Q: The target is a copper-binding protein from an Acidobacteriota bacterium, possibly a single domain of it: MGPPGYPPPVMNQPYPATGIVVLINRQEGWIEINHDEIKGLMPAMQMEFWVKDKALLDNAKAGDRVDFTIIETPKGEYLTELRRATSNSPSP

The starting design is an 89-residue minibinder: SKKIRKLRKMAYKILEKIYDLKEKNMGDPEFLYSFYKIATLLYHLRFYISKGDFKALEKEIEDALEYFKGDPLFEAVENDILKILKEVQ

A model of the two together, with the target as the first chain:
């Protein structure tokens, strides 16, 4: 039995997500995010995501609220977009 | 955590293997039905691994060993699943 109310992920579909960065490991290519619910995929939780492009990790730091995108593949959940969430102040 | 990362990598290797087998068996509806059920199992294991809920992970694997007894696709990955179980025991 799996997580209640969440179907198996759809492969190669982008899932938009939000959360607060906890830790970044650029050398190993992962980021830990305390994320909000990812609709259709998983409830709110804290977990690590791999990136295929380590340069994405330069867009954020620990403590930032971020918007990001994950793509589910047979090889893993990969973060493919990452940006600091806009607050009331910053322009895109 | 290092242990959670290791276990997640192990689960994704199994997923990759069954997706490769799916590609070779696209014309076999009975295989594809087994594939759907076993892929669902692996995503559930990944969820419990990511939460660090190793008791739920262990129970899910133990239930799967009984449920999938005799399934050829499950047998192809059973040893890899048992390695995950051993890691958390």
């Amino acid at each position: 039995m799996g997580p209640p109310g969440y179907p198996p992920p759809v492969m190669n579909q982008p899932y938009p997500a939000t959360g607060i960065v906890v830790l970044i490991n650029r050398q190993e290519g992962w980021i830990e995010i305390n994320h909000d619910e990812i609709k259709g995929l998983m409830p709110a939780m804290q977990m690590e995501f791999w990136v295929k492009d380590k340069a994405l990790l330069d867009n954020a730091k620990a403590g930032d609220r971020v918007d990001f995108t994950i793509i589910e593949t047979p090889k893993g959940e990969y973060l493919t977009e990452l940006r600091r969430a806009t607050s009331n102040s910053p322009s895109p | 955590s290092k242990k959670i990362r290791k276990l997640r990598k192990m689960a994704y290797k199994i997923l990759e293997k069954i997706y490769d087998l799916k590609e070779k068996n696209m014309g076999d509806p009975e295989f594809l039905y087994s594939f759907y059920k076993i892929a669902t199992l692996l995503y559930h294991l990944r969820f419990y691994i990511s939460k660090g809920d190793f008791k739920a992970l262990e129970k899910e694997i133990e239930d799967a060993l009984e449920y999938f007894k005799g399934d050829p696709l499950f047998e192809a990955v059973e040893n890899d699943i048992l390695k995950i179980l051993k890691e958390v025991q």

Where do they meet?

A: The binder's first helix lies against target strand residues W30, E48, W50, E72 and E77 and the loop at P74 and K75. Its second helix also reaches E72 and E77, along with a patch of target prolines and methionines. All structures and binding outcomes here are predictions from modeled complexes, not measurements.

Q: How does swapping R to S at position 8, with E to K at position 16, change binding?

A: It erodes predicted binding. Binder R8 forms a salt bridge with target E77, hydrogen-bonds to the E48 backbone and touches W50, while binder E16 pairs with target K75. Serine is short and lysine could repel K75, but the mutant has no reliable pose, and either swap could be responsible.

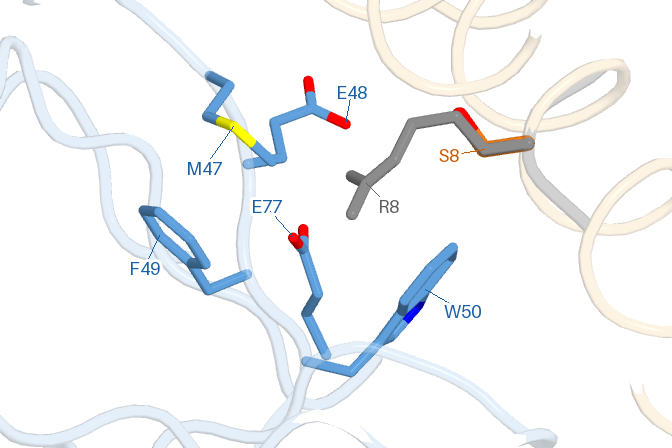
R to S at position 8, overlaid on the earlier pose near target E48, W50 and E77, with the old side chain gray, the new orange and target residues blue. Dashes in these pictures mark polar contacts in a single prediction; the text follows the consensus of the predictions, so the two can differ.

Q: Does E to K at position 16, with Y to F at position 19, at least match the working design?

A: No, it is predicted to fall short, and its placement is uncertain. Phenylalanine keeps the ring that binder Y19 rests against target M11 and P74, so the charge reversal is the likelier cause, though it is not isolated.

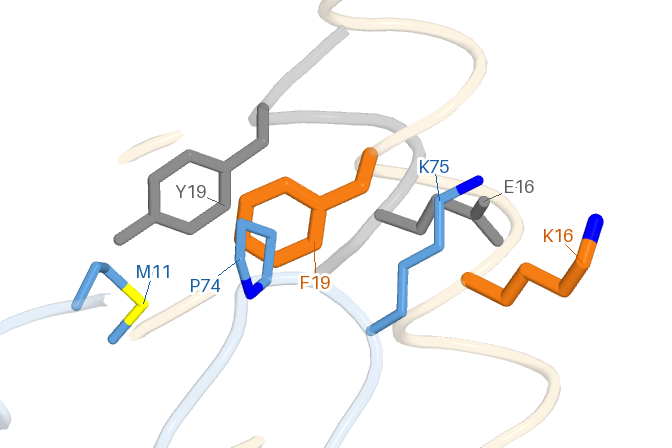
The swaps at positions 16 and 19, with target M11, P74 and K75.

Q: Does T to L at position 40 improve or worsen binding?

A: Neither; it looks neutral in the prediction. Binder T40 only grazes target P8, and the mutant's pose is too uncertain to show whether leucine adds anything.

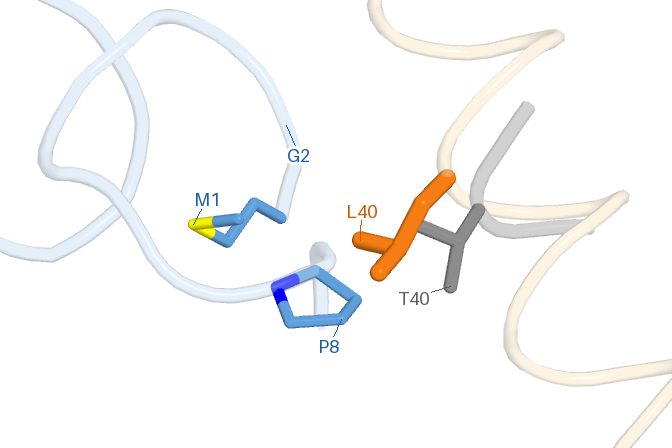
T to L at position 40, with target M1, G2 and P8.

Q: Would K to S at position 9, with E to K at position 16, loosen the hold?

A: Yes, the modeled hold loosens, and no dependable pose emerges. Serine lacks the long chain that binder K9 lays against target W50. Every mutant so far with lysine at 16 fares worse, suggesting repulsion from target K75, but each carries another swap.

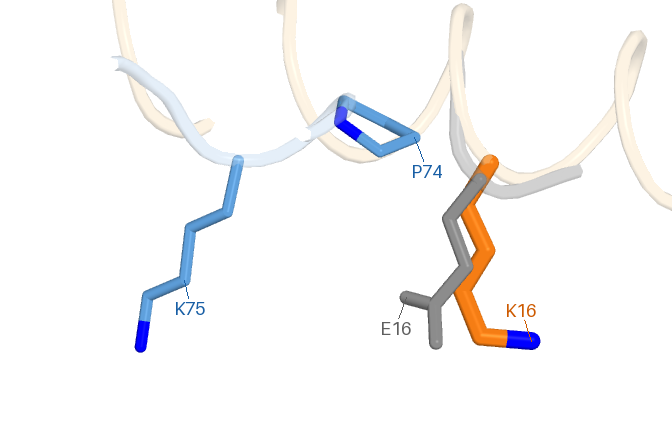
E to K at position 16, with target P74 and K75.

Q: What does S to N at position 50 do?

A: It leaves predicted binding as is. Asparagine reaches target M47, which serine only brushes. Binder R5 gains target E28 and W50 while binder Y12 loses W50, so the changes may cancel.

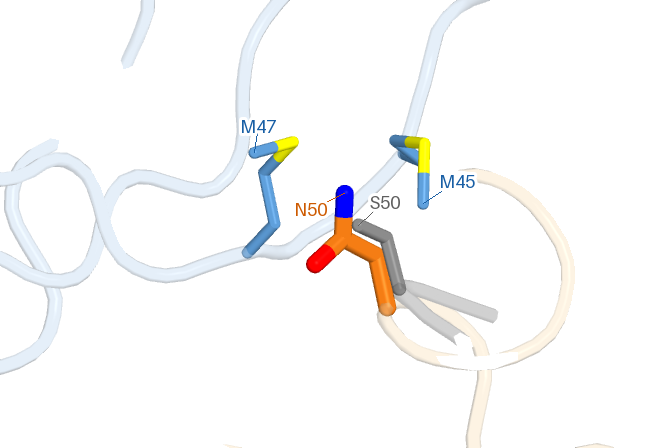
S to N at position 50, with target M45 and M47.

Q: Does R to K at position 5, with Y to R at position 12, keep up with the working design?

A: No, it is predicted to bind worse, with no trustworthy pose. Binder R5 lies against target W30 and pairs with E48; binder Y12 touches target W50, K75 and G76 and hydrogen-bonds to E72. Trading that ring for a positive charge near K75 seems the harsher swap, but their effects cannot be separated.

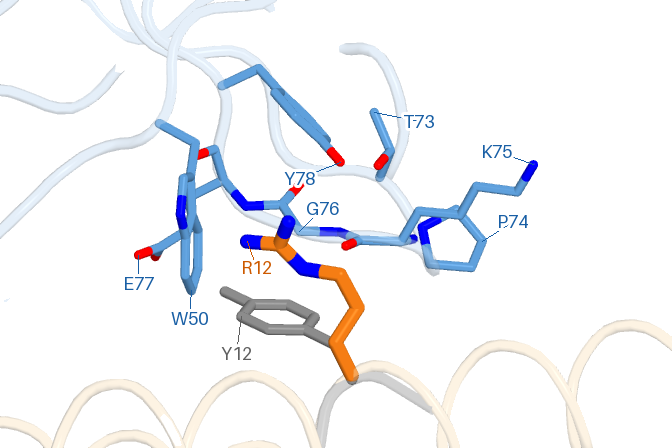
Y to R at position 12, overlaid on the earlier pose near target W50, K75 and G76.

Q: Does R to K at position 46 help or hurt?

A: It greatly improves predicted binding and becomes the working design. Arginine bridges target E72 and E77, whereas lysine here pairs only with E77. Binder Y12 and Y43 gain contacts with E72, and binder S50 with target M47. The slimmer tip may give the tyrosines room while retaining the charge.

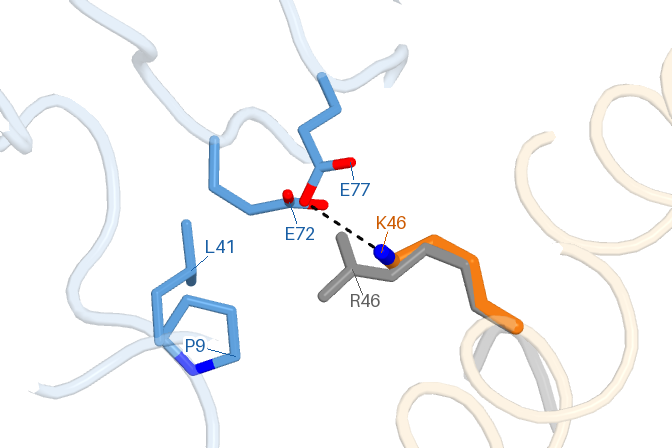
R to K at position 46, with target E72 and E77.

Q: Would F to V at position 47 weaken the grip?

A: Yes, the predicted grip weakens. Valine keeps target P3 and P43 but loses M45, perhaps through shorter reach. Binder K46 gains a bridge to target E72, but binder Y43 and H44 lose hydrogen bonds to target E72 and G2, respectively.

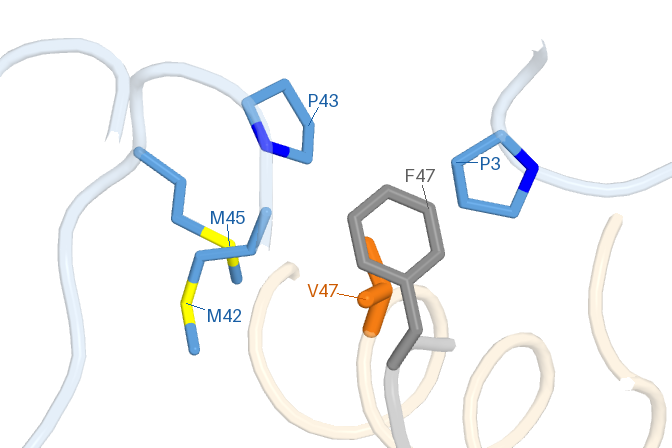
F to V at position 47, with target P3, P43 and M45.

Q: How does Y to R at position 12, with Y to K at position 43, affect binding?

A: It sharply erodes predicted binding, leaving no credible pose. Both binder tyrosines hydrogen-bond to target E72, and Y43 also covers target P9 and M11. Flexible, charged chains probably replace those rings poorly.

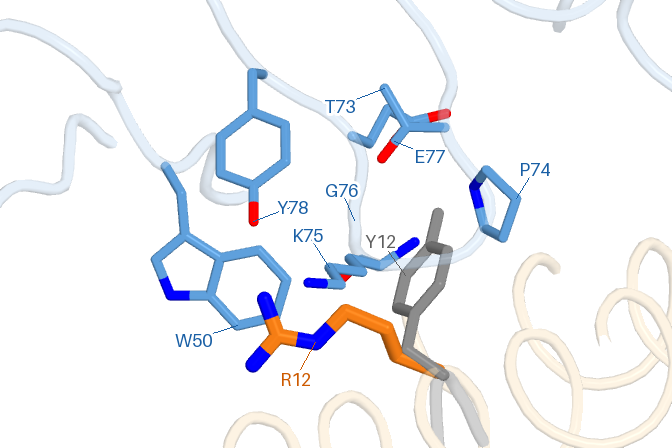
Y to R at position 12, overlaid on the earlier pose near target W50, P74 and K75.

Q: Does Y to K at position 43 alone match the working design?

A: No, it is predicted to fall far short, again without a reliable pose. This swap suffices for a large loss, possibly because it puts a charge against nonpolar target P9 and M11.

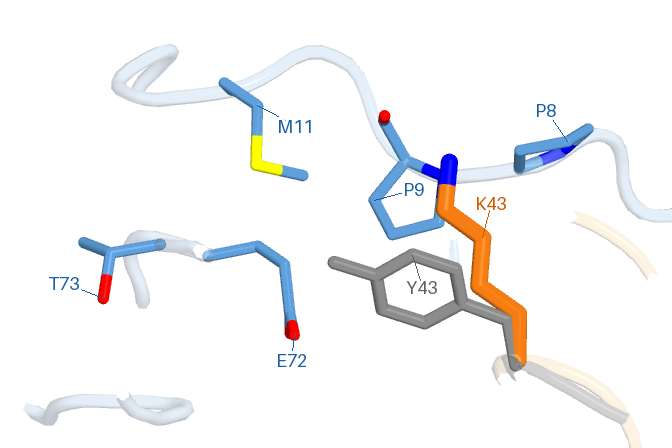
Y to K at position 43, overlaid on the earlier pose near target P9, M11 and E72.

Q: Is binding better or worse with H to T at position 44 and F to I at position 47?

A: It is predicted to be better, and both swaps carry forward. Threonine gives up histidine's backbone hydrogen bonds to target M1 and G2. Isoleucine keeps target P43 and trades P3 and M45 for M42, while binder A39 and Y43 gain target P8. Smaller side chains may let the helix settle against the prolines, though neither swap can take sole credit.

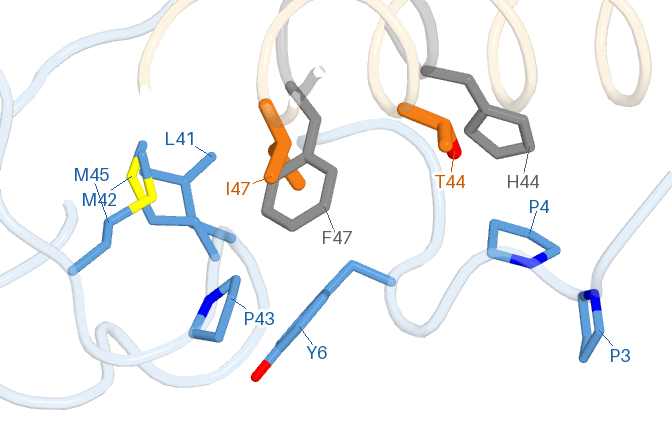
The swaps at positions 44 and 47, with target P3, P4, M42, P43 and M45.

Q: Would A to F at position 11 loosen the hold?

A: No, the modeled hold tightens, making this the working design. Neither side chain contacts the target steadily. However, binder L15 and the E16 backbone gain target P74, and binder R5 regains close contact with target E48, although binder I47 loses target M42. The ring may act indirectly by adjusting the first helix.

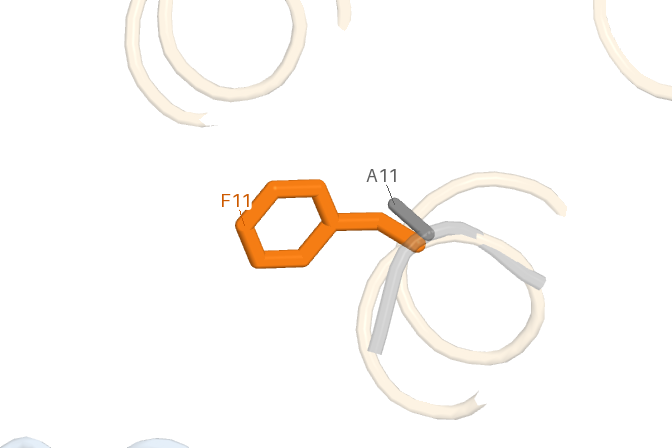
A to F at position 11, with no target residue close enough to draw.

Q: What does Y to L at position 36 do?

A: Predicted binding stays about level. Both side chains touch target P8, suggesting that nonpolar contact suffices there.

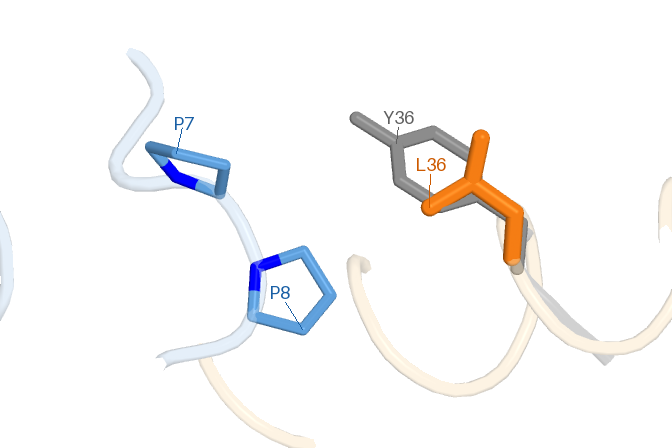
Y to L at position 36, with target P7 and P8.

Q: Does Y to F at position 36, with K to T at position 51, equal the working design?

A: No, it falls short in the prediction. Phenylalanine keeps target P8 and adds P7, and threonine keeps M45. Yet binder R5, K9 and E16 lose contacts with target E48, W50 and P74, respectively. The helices may shift, but which swap is responsible is unclear.

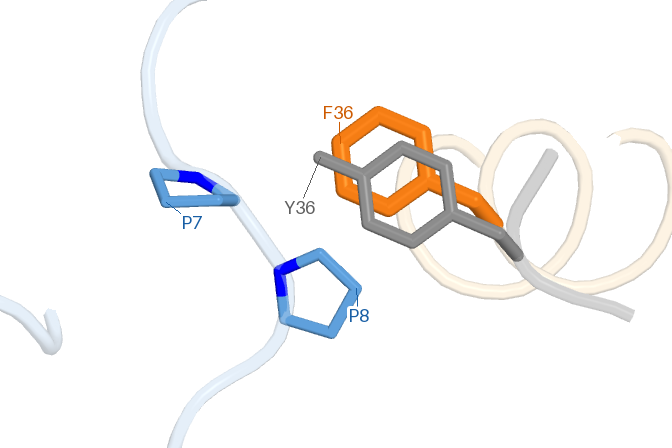
Y to F at position 36, with target P7 and P8.

Q: Does R to Q at position 8 improve or worsen binding?

A: Neither; the predicted effect is neutral. Glutamine loses the bridge to target E77 and only skims E48 and W50. Arginine's contacts therefore seem dispensable here, despite looking strong.

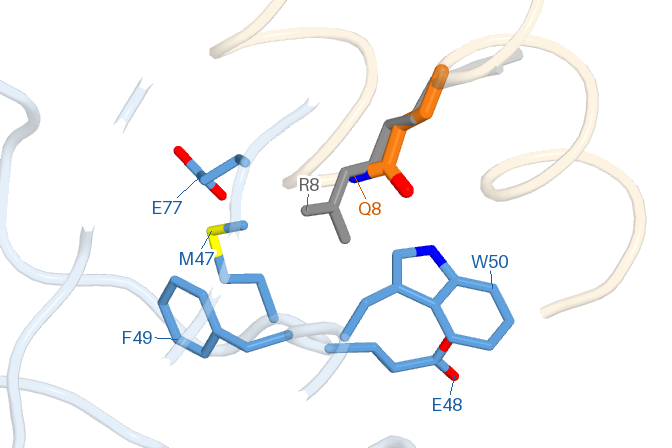
R to Q at position 8, with target E48, W50 and E77.

Q: Would Y to A at position 43 weaken the hold?

A: No, the predicted hold is about unchanged. Alanine loses the hydrogen bond to target E72 and most contact with P8, P9 and M11, while binder I47 gains target Y6 and M42, perhaps compensating. Lysine's earlier penalty may thus reflect its charge more than the missing ring, though the working design has since changed.

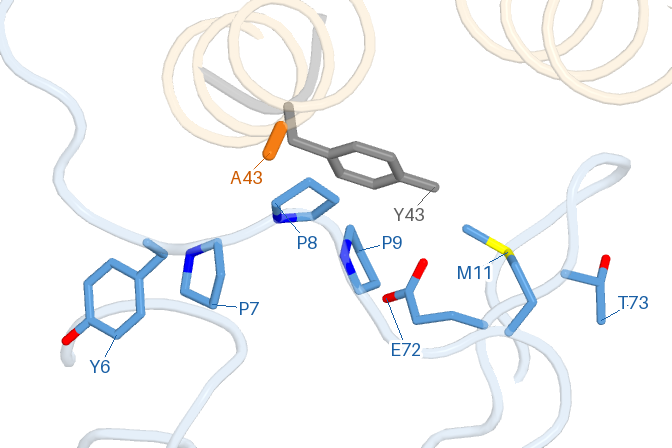
Y to A at position 43, with target P8, P9, M11 and E72.

Q: How does I to V at position 47 change binding?

A: It leaves modeled binding much as it is. Valine keeps target P43 and M45. Earlier, replacing phenylalanine beside binder H44, it lost M45 and fared worse, so its fit seems to depend on its surroundings.

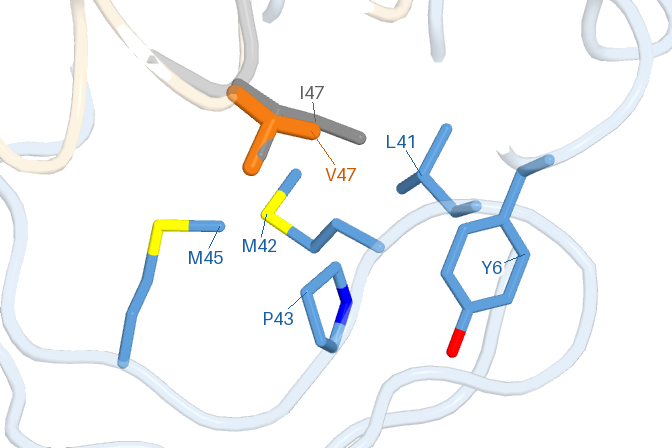
I to V at position 47, with target P43 and M45.

Q: Does E to N at position 60 match the working design?

A: Yes, it is predicted to match. This position on the binder's third helix has no steady target contact with either side chain.

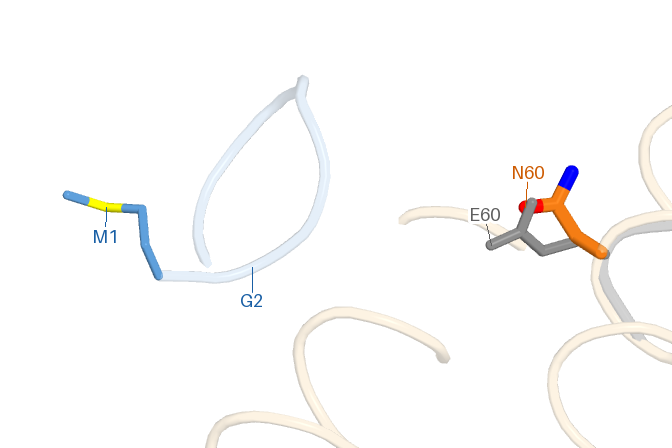
E to N at position 60, with target M1 and G2.

Q: Does R to E at position 5, with T to V at position 40, help or hurt?

A: It greatly worsens predicted binding. Glutamate loses the salt bridge to target E48 and close contact with W30 and W50, whereas valine still touches P8. Repulsion from E48 is the likely cause, though that swap is not isolated.

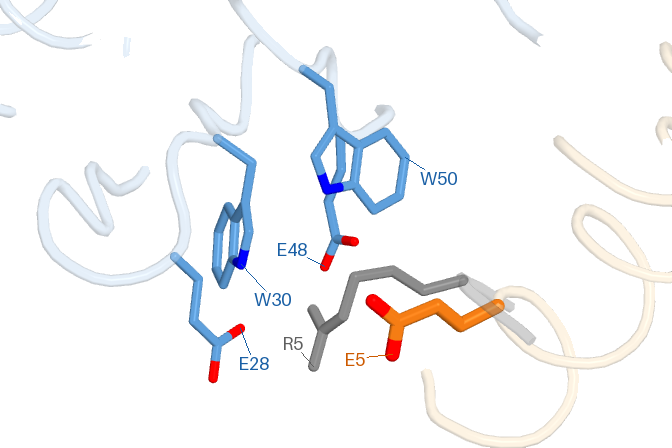
R to E at position 5, with target E28, W30, E48 and W50.

Q: Which design is best overall?

A: The one with A to F at position 11, H to T at 44, R to K at 46 and F to I at 47. It has a confidently modeled interface and is predicted to bind far better than the start: SKKIRKLRKMFYKILEKIYDLKEKNMGDPEFLYSFYKIATLLYTLKIYISKGDFKALEKEIEDALEYFKGDPLFEAVENDILKILKEVQ

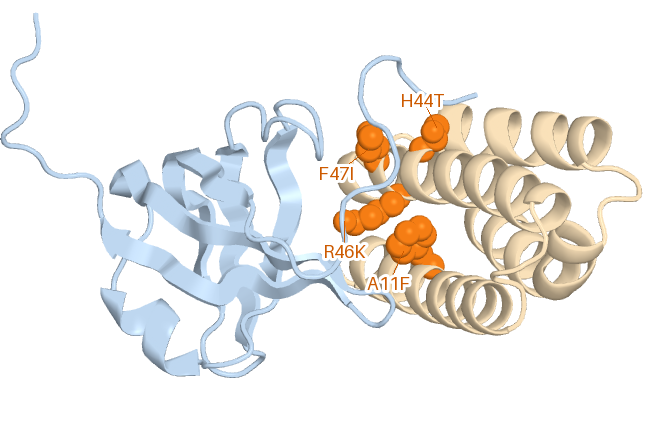
The final complex, with the target pale blue, the binder pale orange and the changed side chains as orange spheres.

Q: What does this target want from a binder?

A: The predictions favor matched charges: binder R5 against target E48, binder K46 rather than arginine by target E72 and E77, and probably binder E16 facing target K75. They favor keeping binder Y12 by target E72, with binder L15 and Y19 against target P74. Behind that contact surface, phenylalanine outperforms alanine at binder position 11.

Against the target's prolines and methionines, they favor uncharged binder side chains: tyrosine or leucine at 36, tyrosine or alanine at 43, and isoleucine or valine at 47 alongside T44. Binder positions 8, 50 and 60 tolerate the neutral polar swaps tried. The predictions most clearly disfavor lysine at binder position 43. Glutamate at 5, arginine at 12 and lysine at 16 also look unfavorable, though each appears only alongside other swaps.